Nanobody design against an abortive infection protein-like domain

An isoleucine stood on a target helix among acidic neighbours, offering a hydrophobic foothold on a charged surface. It belonged to an abortive infection protein-like C-terminal domain-containing protein from Flavobacteriales, and the binder was a nanobody. All structures and changes in binding described here were computed, not measured.

Target sequence: MMKLTRNIINEHIEVFENFQYYHTILELIENNIKTNPDISIESCKSLFEGISKSILSTLDVNYSTSEIEDKTVQQLVKIMFKKLKEFTEIEELNYISVFVAEIGTIRNKRGDISHGRPSPKEISSDVDFAVMVINSTDNYIYYILKLFFSIDSKTDNKYKYEDYEEFNQWLDEQDSAGFFSSYSFALYEMDYIRYEQELQNFYPDIEL

Starting nanobody: EVQLVESGGGLVQAGGSLRLSCVASGISLKNNMLAWYRQPPGNERDWVATIIEDGTYYADSVKGRFTVSRDNAKNTLYLQMNSLEPEDTATYYCWDVNHNIWGQGTLVTVSS

Predicted complex (target, then binder):
């Protein structure tokens, strides 16, 4: 259900290890859809809050826990998008912050906030509504994370051949058979995994 | 420093009762989604109970025996555990979902 968000977090977990802690919230969303849809819906709001704070704490050199602790989740999402705009081109979707603001209203109309609810809800209606909220959240969080992870120069996981002239010359000298006019370029184009391994051995501290 | 601290665990006879507390410092629990989880020895963490403002929700295994509540004035989450069974033996953790912060846990041992 939260597949887009789970996948993009997993793709970047080696650099952003703190994001793996969101897997517990994703499980909370997915495991409660049928039994306690209000838990799933409220967890979507909590996910927006947590992700917004993580992004701000990473990007904002003036980040202050006290300044943002009083903010509504809608306000946090707006502040987060404003910060993202300083670092990358974005499609500013004002509806994301409006959607976040309405999650609480949607839950109140659909869910039982107290044990005093007079009648059982129809399970199919609550499930369908929770699914709509969850799928919308998955798409919005995915977009936010895709923008954020693009800032960290992880959008291209492939080293650029032209950046490593010294290594490429060294590789060309390792072609004892002289089979290629440019062994380094042939390796890069035809067996990139091997090229990458040799580059990392040559520069043990290299990072993408 | 922001933290959650659980207390109230201990050794109790089957059929007995315990009340766990989770005190927050550096953050407010008001209006937050709060949960209790437990980790039985050698097993993964299991969901126990959740409180959302005034709504409470329970795992089937504890429904009717456990009650989650919150005191905003004391910034404290509670778990009242009645009719305890040996299967309730676990380390109990509180979780503030909004802040994504876990406590360190408190051990509950239910002897037969």
């Amino acid at each position: 259900m939260m597949k887009l968000t789970r996948n993009i977090i997993n793709e970047h977990i080696e650099v952003f290890e703190n994001f793996q802690y969101y897997h517990t919230i994703l499980e909370l969303i997915e495991n409660n859809i049928k039994t306690n849809p209000d838990i799933s819906i409220e967890s979507c709001k909590s996910l927006f809050e947590g992700i917004s704070k993580s992004i701000l704490s990473t990007l904002d050199v003036n980040y202050s826990t006290s300044e943002i602790e009083d903010k509504t989740v809608q306000q946090l999402v707006k502040i987060m998008f404003k910060k993202l705009k300083e670092f990358t081109e974005i499609e500013e979707l004002n509806y994301i912050s409006v959607f976040v603001a309405e999650i609480g209203t949607i839950r109140n109309k659909r869910g039982d906030i107290s044990h005093g609810r007079p009648s059982p809800k129809e399970i199919s209606s609550d499930v369908d509504f929770a699914v709509m909220v969850i799928n919308s959240t998955d798409n919005y969080i995915y977009y936010i994370l895709k923008l954020f992870f693009s800032i960290d120069s992880k959008t291209d996981n492939k080293y650029k051949y032209e950046d490593y002239e010294e290594f490429n010359q060294w590789l060309d000298e390792q072609d004892s058979a002289g089979f290629f006019s440019s062994y380094s370029f042939a390796l890069y184009e035809m067996d990139y995994i091997r090229y990458e391994q040799e580059l990392q051995n040559f520069y043990p501290d290299i990072e993408l | 420093e922001v933290q959650l601290v659980e207390s109230g665990g201990g050794l109790v006879q089957a059929g007995g009762s315990l009340r766990l507390s989770c005190v927050a410092s550096g953050i407010s629990l008001k209006n937050n989604m709060l949960a209790w989880y437990r980790q039985p020895p050698g097993n993964e963490r299991d969901w126990v109970a959740t409180i959302i403002e005034d709504g409470t929700y329970y795992a089937d295994s504890v429904k009717g025996r456990f009650t989650v509540s919150r005191d905003n004035a004391k910034n404290t989450l509670y778990l009242q555990m009645n009719s305890l069974e040996p299967e309730d033996t676990a380390t109990y953790y509180c979780w503030d979902v909004n802040h994504n912060i876990w406590g360190q846990g408190t051990l509950v041992t239910v002897s037969s």

Numbering ran sequentially along each chain, without an antibody scheme. That isoleucine, target Ile39, initially touched binder Met33, Trp47, Thr50, Ile52 and Tyr57. CDR3 lay against target Thr24, Ile25 and Leu28 and hydrogen-bonded to Ser46, Glu49 and Glu69. Every edit was made in the binder, on the best design so far, called the current lead.

The first variant carried D54N and Y57H in CDR2. Asp54 had no steady contact, while Tyr57 packed on target Asn36 and Ile39 and hydrogen-bonded to Asp38. Frankly, the prediction looked like a large step backward. No reliable pose emerged. The shorter histidine may have failed to replace tyrosine's contacts, though D54N could have contributed.

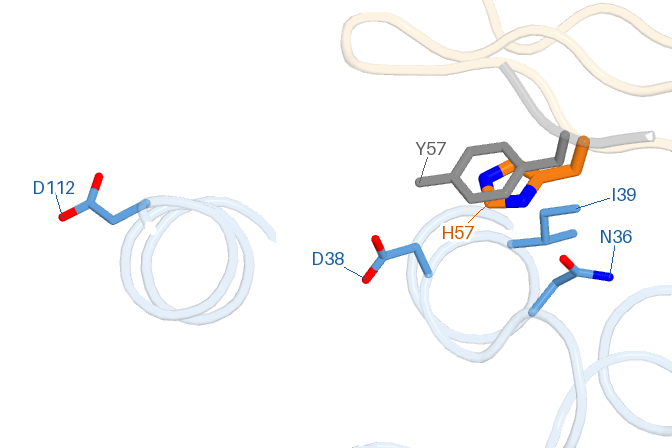
Y57H near target Asn36, Asp38 and Ile39, with the old side chain gray, the new one orange and target residues blue. Each close-up shows one of several predicted models, with close polar atoms joined by dashes; the discussion ignores those that don't recur across predictions.

V97L and N100G changed CDR3, where Val97 packed on target Ile25 and Leu28, and Asn100 grazed Tyr21, Tyr22 and Ile25. In the modelled complex, this variant bound less favorably than the current lead. Its placement was uncertain, so a poor fit of the larger leucine remained only a guess.

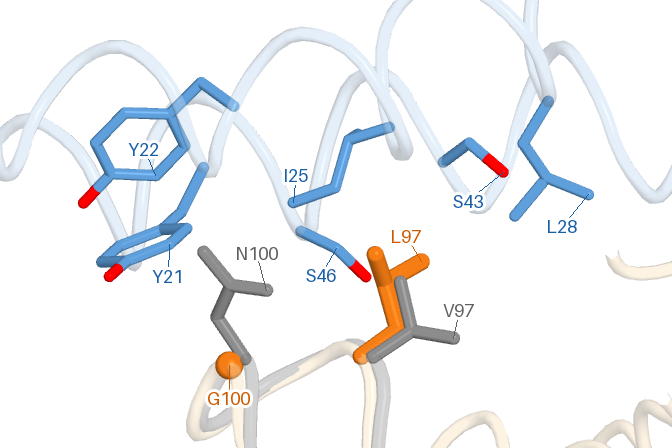
V97L and N100G laid onto the earlier pose, near target Tyr21, Ile25 and Leu28.

N100G was then paired with S28K in CDR1, where Ser28 had no steady contact. The substitutions greatly enhanced predicted affinity, and both were kept. Lys28 formed a salt bridge with target Asp70, and Gly100 only brushed Tyr21. The pose shifted so that binder Trp95 and the Val97 backbone hydrogen-bonded to Tyr21, with Trp95 also packing on it, while some packing on target Thr24, Ile25 and Leu28 was lost. Lysine plausibly supplied a complementary charge and glycine room for CDR3 to settle, but neither was tested alone.

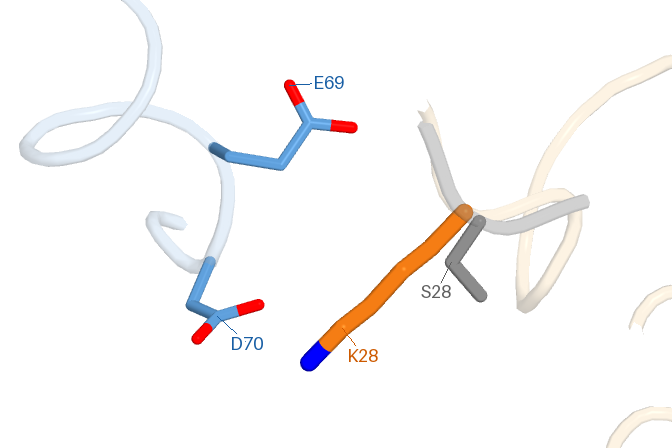
S28K beside target Glu69 and Asp70.

I51T and I52L followed in CDR2. Ile51 made no steady contact, and Ile52 packed on target Glu42 and Arg107. Against the current lead, the pair was predicted to make a poorer binder. Thr51 stayed out of contact and Leu52 packed on Asp38 and Glu42, but the pose moved, losing the Lys28 salt bridge and packing on target Ile39 and Glu49. Small changes in CDR2 shape apparently reached across the interface.

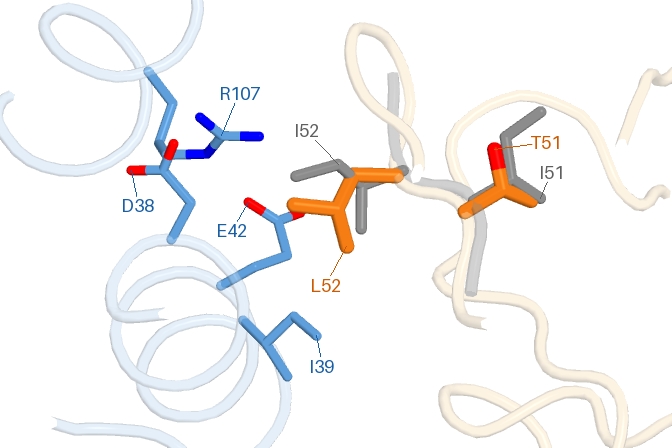
I52L and I51T near target Asp38, Glu42 and Arg107, with the old binder laid onto the new pose.

M33H and N98F altered CDR1 and CDR3. Met33 packed on target Ile39 and Glu42, and Asn98 hydrogen-bonded to Ser46 and Glu49. With these in place, the binder fell far short of the current lead in predicted binding. It had no dependable pose. Phenylalanine's side chain could not supply asparagine's hydrogen bonds, and histidine probably suited Ile39 less than flexible, nonpolar methionine.

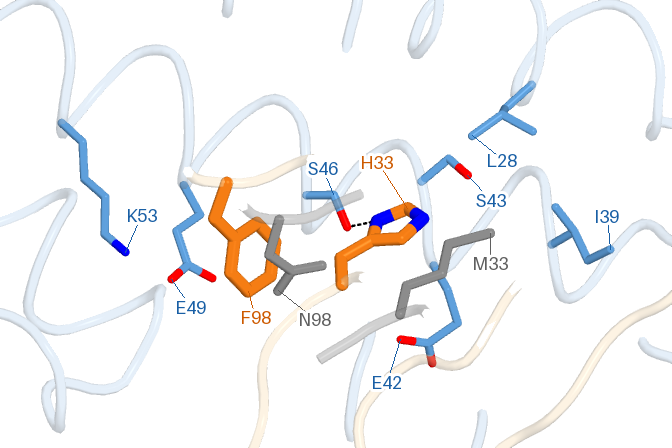
M33H and N98F near target Ile39, Glu42, Ser46 and Glu49.

K28T and G100N replaced the lysine that paired with target Asp70 and the glycine that brushed Tyr21. Swapping them in was expected to leave a much weaker binder. Thr28 merely grazed Glu69. Asn100 hydrogen-bonded to the Tyr21 backbone and packed on Ile25 and Met190, but the pose shifted, and binder Trp95 and Val97 lost their bonds to Tyr21. The new contacts seemed a poor trade for those they displaced.

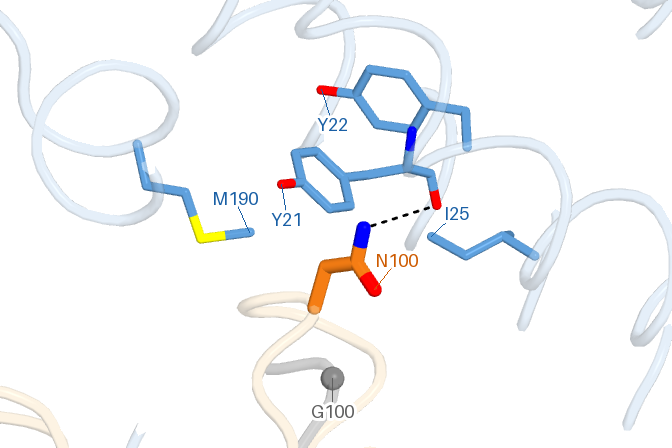
G100N near target Tyr21, Ile25 and Met190.

Another variant combined K28T with M33F, replacing the partner of target Asp70 and the methionine on Ile39 and Glu42. In the prediction, this looked like a major setback. Thr28 made no steady contact, and Phe33 packed on target Leu28, Glu42 and Ser43 but not Ile39. Binder Ile52 gained contact with Ile39, while Asn98 lost its bond to Ser46. The rigid ring may have disturbed its neighbours, compounding the loss of the salt bridge.

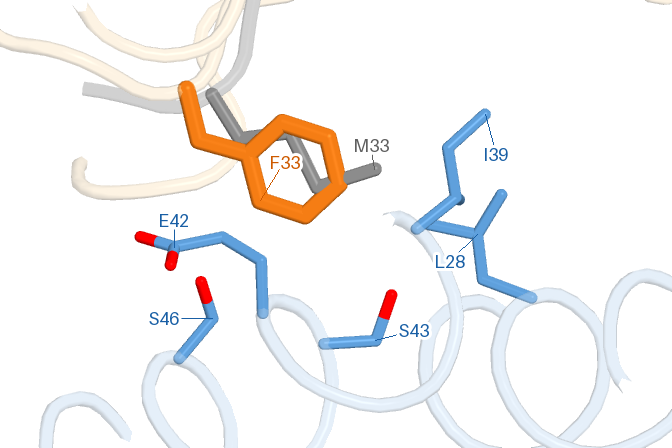
M33F among target Leu28, Ile39, Glu42 and Ser43.

T50R and E53Q came next in CDR2. Thr50 packed on target Ile39, and Glu53 had no steady partner. As modelled, the variant bound far less favorably than the current lead. No convincing pose was found. Placing arginine's charge against a hydrophobic side chain was a plausible cost, although the glutamine's effect could not be separated.

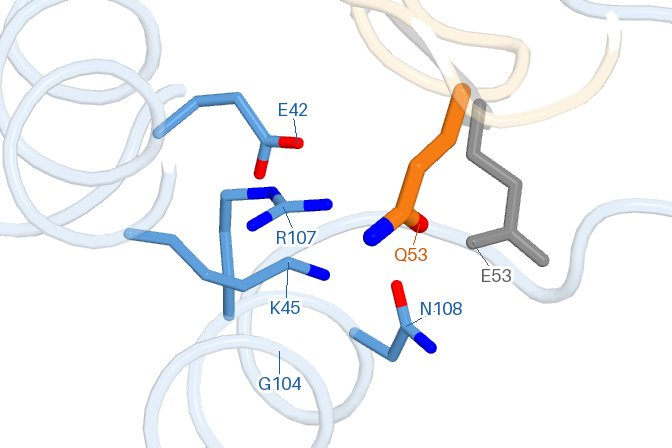
E53Q laid onto the earlier pose, near target Glu42, Lys45 and Arg107.

Y57D and V97G changed the tyrosine on target Asn36, Asp38 and Ile39 and the valine that packed on Leu28 and bonded through its backbone to Tyr21. The substitutions sharply reduced predicted affinity. The binder's position was unresolved, but aspartate would likely have repelled Asp38, and glycine had no side chain to cover Leu28.

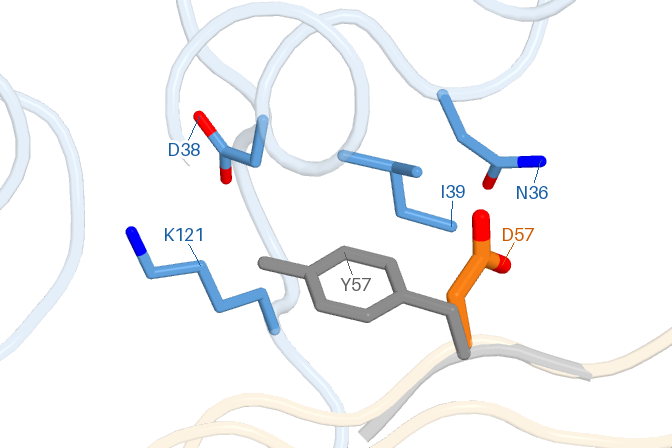
Y57D laid onto the earlier pose, near target Asn36, Asp38 and Ile39.

N31S in CDR1 and D54A in CDR2 involved peripheral residues, with Asn31 grazing target Glu42 and Asp54 grazing Asn108. Against the current lead, they were predicted to give a better binder, and both were carried forward. Ser31 still only brushed Glu42. Ala54 packed on target Arg107, while binder Ile52 moved from Arg107 to Asp38. Removing a negative charge near this acidic surface may have helped, though the serine could share the credit.

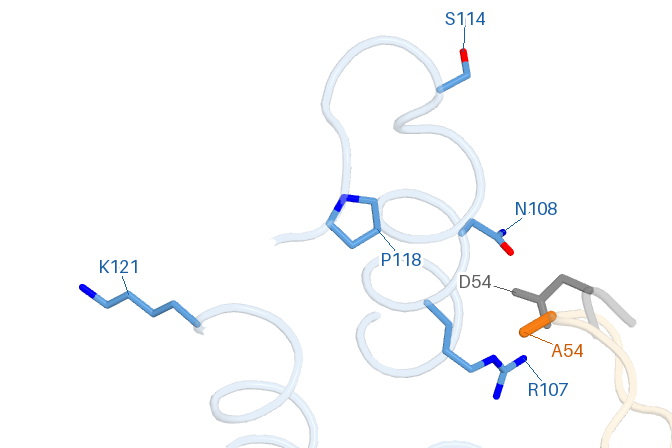
D54A beside target Arg107 and Asn108.

K28M and S31Q were both in CDR1. Lys28 now made a backbone hydrogen bond to target Glu69 as well as its Asp70 salt bridge, and Ser31 lightly touched Glu42. With these edits, the binder roughly matched the current lead in predicted binding, and the lead stayed. Met28 kept the backbone bond, Gln31 remained marginal, and binder Glu53 gained a salt bridge with target Arg107. The Asp70 pairing therefore seemed dispensable here, perhaps because the new bridge compensated.

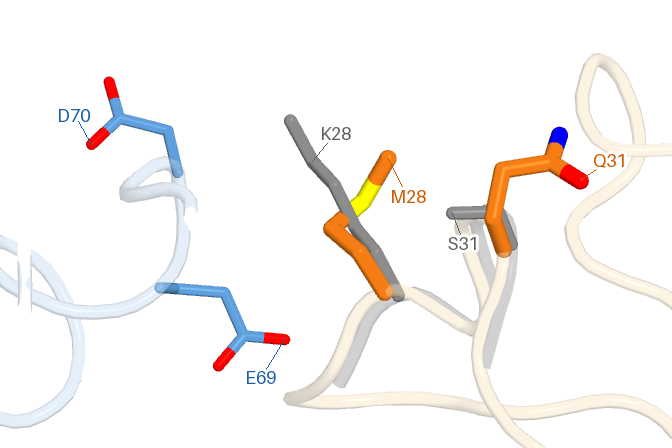
K28M and S31Q, with target Glu69 and Asp70.

W95Y and G100I altered CDR3. Trp95 hydrogen-bonded to target Tyr21 and packed on Tyr21, Thr24 and Leu28, while Gly100 brushed Tyr21. Swapping in this pair left a far weaker predicted binder. Tyr95 scarcely reached Thr24, and Ile100 packed on Met190. The pose shifted, bringing the framework against target Phe179 and Arg194 and breaking the Lys28 salt bridge and the Val97 bond to Tyr21. A smaller ring and added bulk nearby probably unseated CDR3.

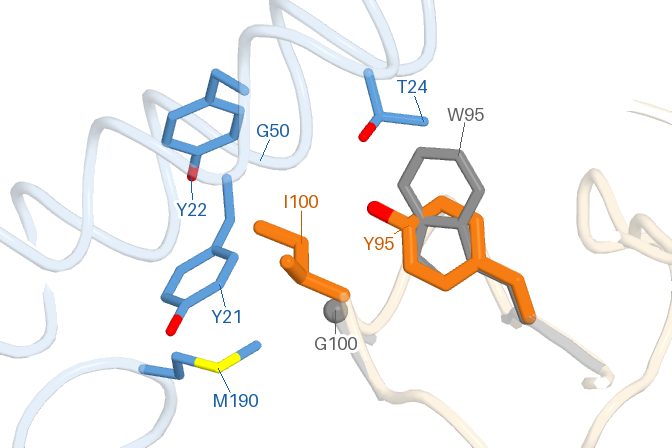
W95Y and G100I near target Tyr21, Thr24 and Met190, with the old binder laid onto the new pose.

D96K and H99M also lay in CDR3. Asp96 grazed target Tyr21, and His99 packed on and hydrogen-bonded to Glu69. The computed result looked like a long step backward. No trustworthy pose emerged. Methionine could not reproduce histidine's hydrogen bond, and reversing the charge at 96 may have disturbed the loop.

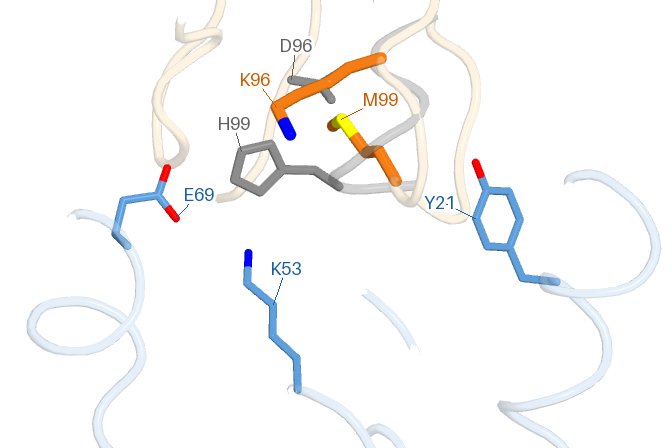
H99M and D96K laid onto the earlier pose, near target Tyr21, Lys53 and Glu69.

I52Y and D96S replaced the isoleucine on target Asp38 and Glu42 and the aspartate grazing Tyr21. In the modelled complex, binding was much less favorable than for the current lead. With the pose uncertain, contacts offered no explanation. Tyrosine may have been too bulky, or Asp96 may have supported the shape of CDR3.

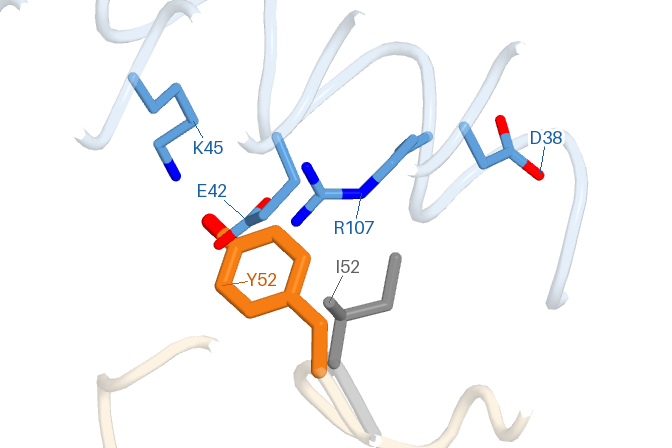
I52Y laid onto the earlier pose, near target Asp38, Glu42 and Lys45.

V97I and G100S each added a little bulk to CDR3. Val97 packed on target Ile25 and Leu28 and bonded to Tyr21, which Gly100 just touched. The substitutions strongly reduced predicted affinity. Ile97 kept valine's contacts and Ser100 packed on Tyr21, so the contacts did not explain the loss. Tight space or a backbone preference for glycine was possible.

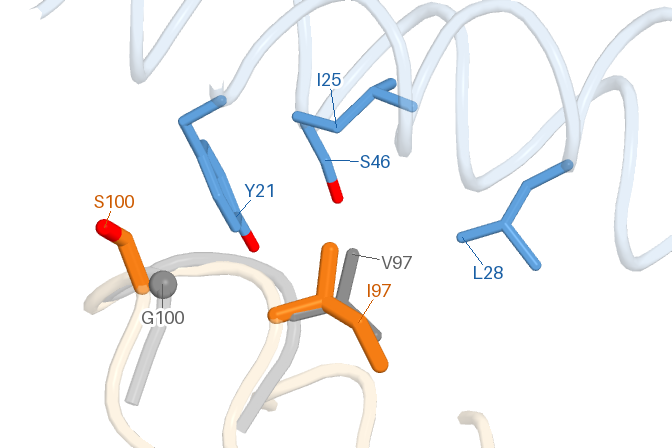
V97I and G100S near target Tyr21, Ile25 and Leu28.

T50W and Y57K changed CDR2, where Thr50 packed on target Ile39, and Tyr57 packed on Asn36, Asp38 and Ile39 and hydrogen-bonded to Asp38. Against the current lead, the pair was predicted to improve the binder, and both were kept. Trp50 covered target Leu28 as well as Ile39, and Lys57 formed a salt bridge with Asp38. Binder Ile52 also reached Ile39, and the Glu53 backbone bonded to target Glu42, though this brought like charges close. Tryptophan probably took over the hydrophobic packing while lysine complemented the acid, which could explain why tyrosine was replaceable here.

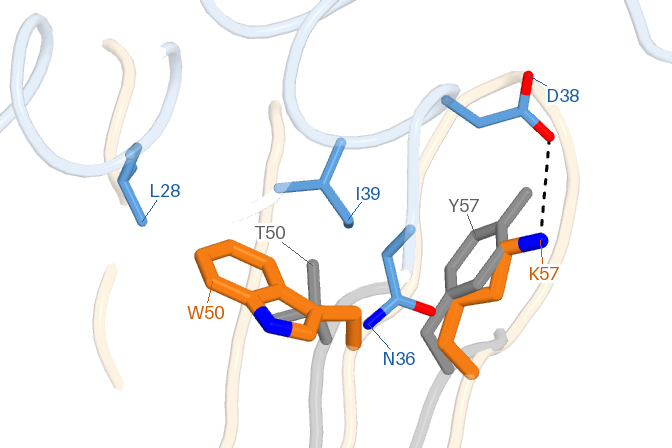
Y57K and T50W near target Leu28, Asp38 and Ile39.

I52G and N98T replaced the isoleucine on target Asp38, Ile39 and Glu42 and the asparagine bonded to Ser46 and Glu49. With these in place, the binder was predicted to perform far below the current lead. Gly52 hardly touched Glu42, and Thr98 kept the Ser46 bond but only packed on Glu49. Binder Trp95 also lost its bond to Tyr21. New polar contacts with target Arg107 and Lys53 apparently could not offset the lost packing and hydrogen bonds.

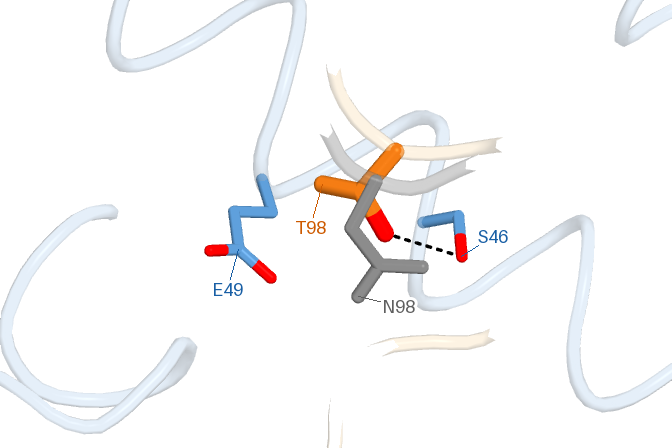
N98T beside target Ser46 and Glu49.

The best design overall carried S28K, N31S, T50W, D54A, Y57K and N100G. It was predicted to bind far better than the start, with a confidently modelled interface.

Final nanobody: EVQLVESGGGLVQAGGSLRLSCVASGIKLKSNMLAWYRQPPGNERDWVAWIIEAGTKYADSVKGRFTVSRDNAKNTLYLQMNSLEPEDTATYYCWDVNHGIWGQGTLVTVSS

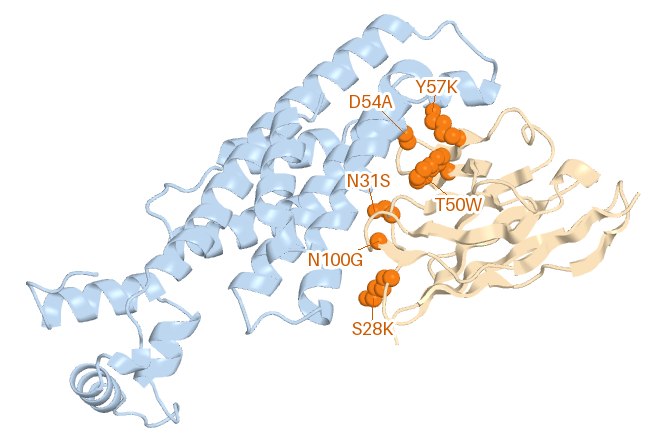
The final complex, with the target pale blue, the binder pale orange and side chains that differ from the start as orange spheres.

Because edits came in pairs, the preferences at single positions remained inferences. The predictions favored hydrophobic cover for target Leu28 and Ile39, supplied by binder Met33, Trp50, Ile52 and Val97. Around target Tyr21, they favored tryptophan at binder position 95, valine at 97 and glycine at 100. The polar surface suited hydrogen-bonding side chains, with binder Asn98 meeting target Ser46 and Glu49 and binder His99 meeting Glu69. At the acidic edges, binder Lys57 paired with target Asp38 and binder Lys28 with Asp70, although a variant with methionine at 28 did about as well.

The predictions argued against a charge at binder position 50, an acid at 57, rings at 33, and nonpolar replacements at 98 or 99. They also disfavored reshaping Ile52 or Val97 and giving position 100 a side chain, even when that added contacts.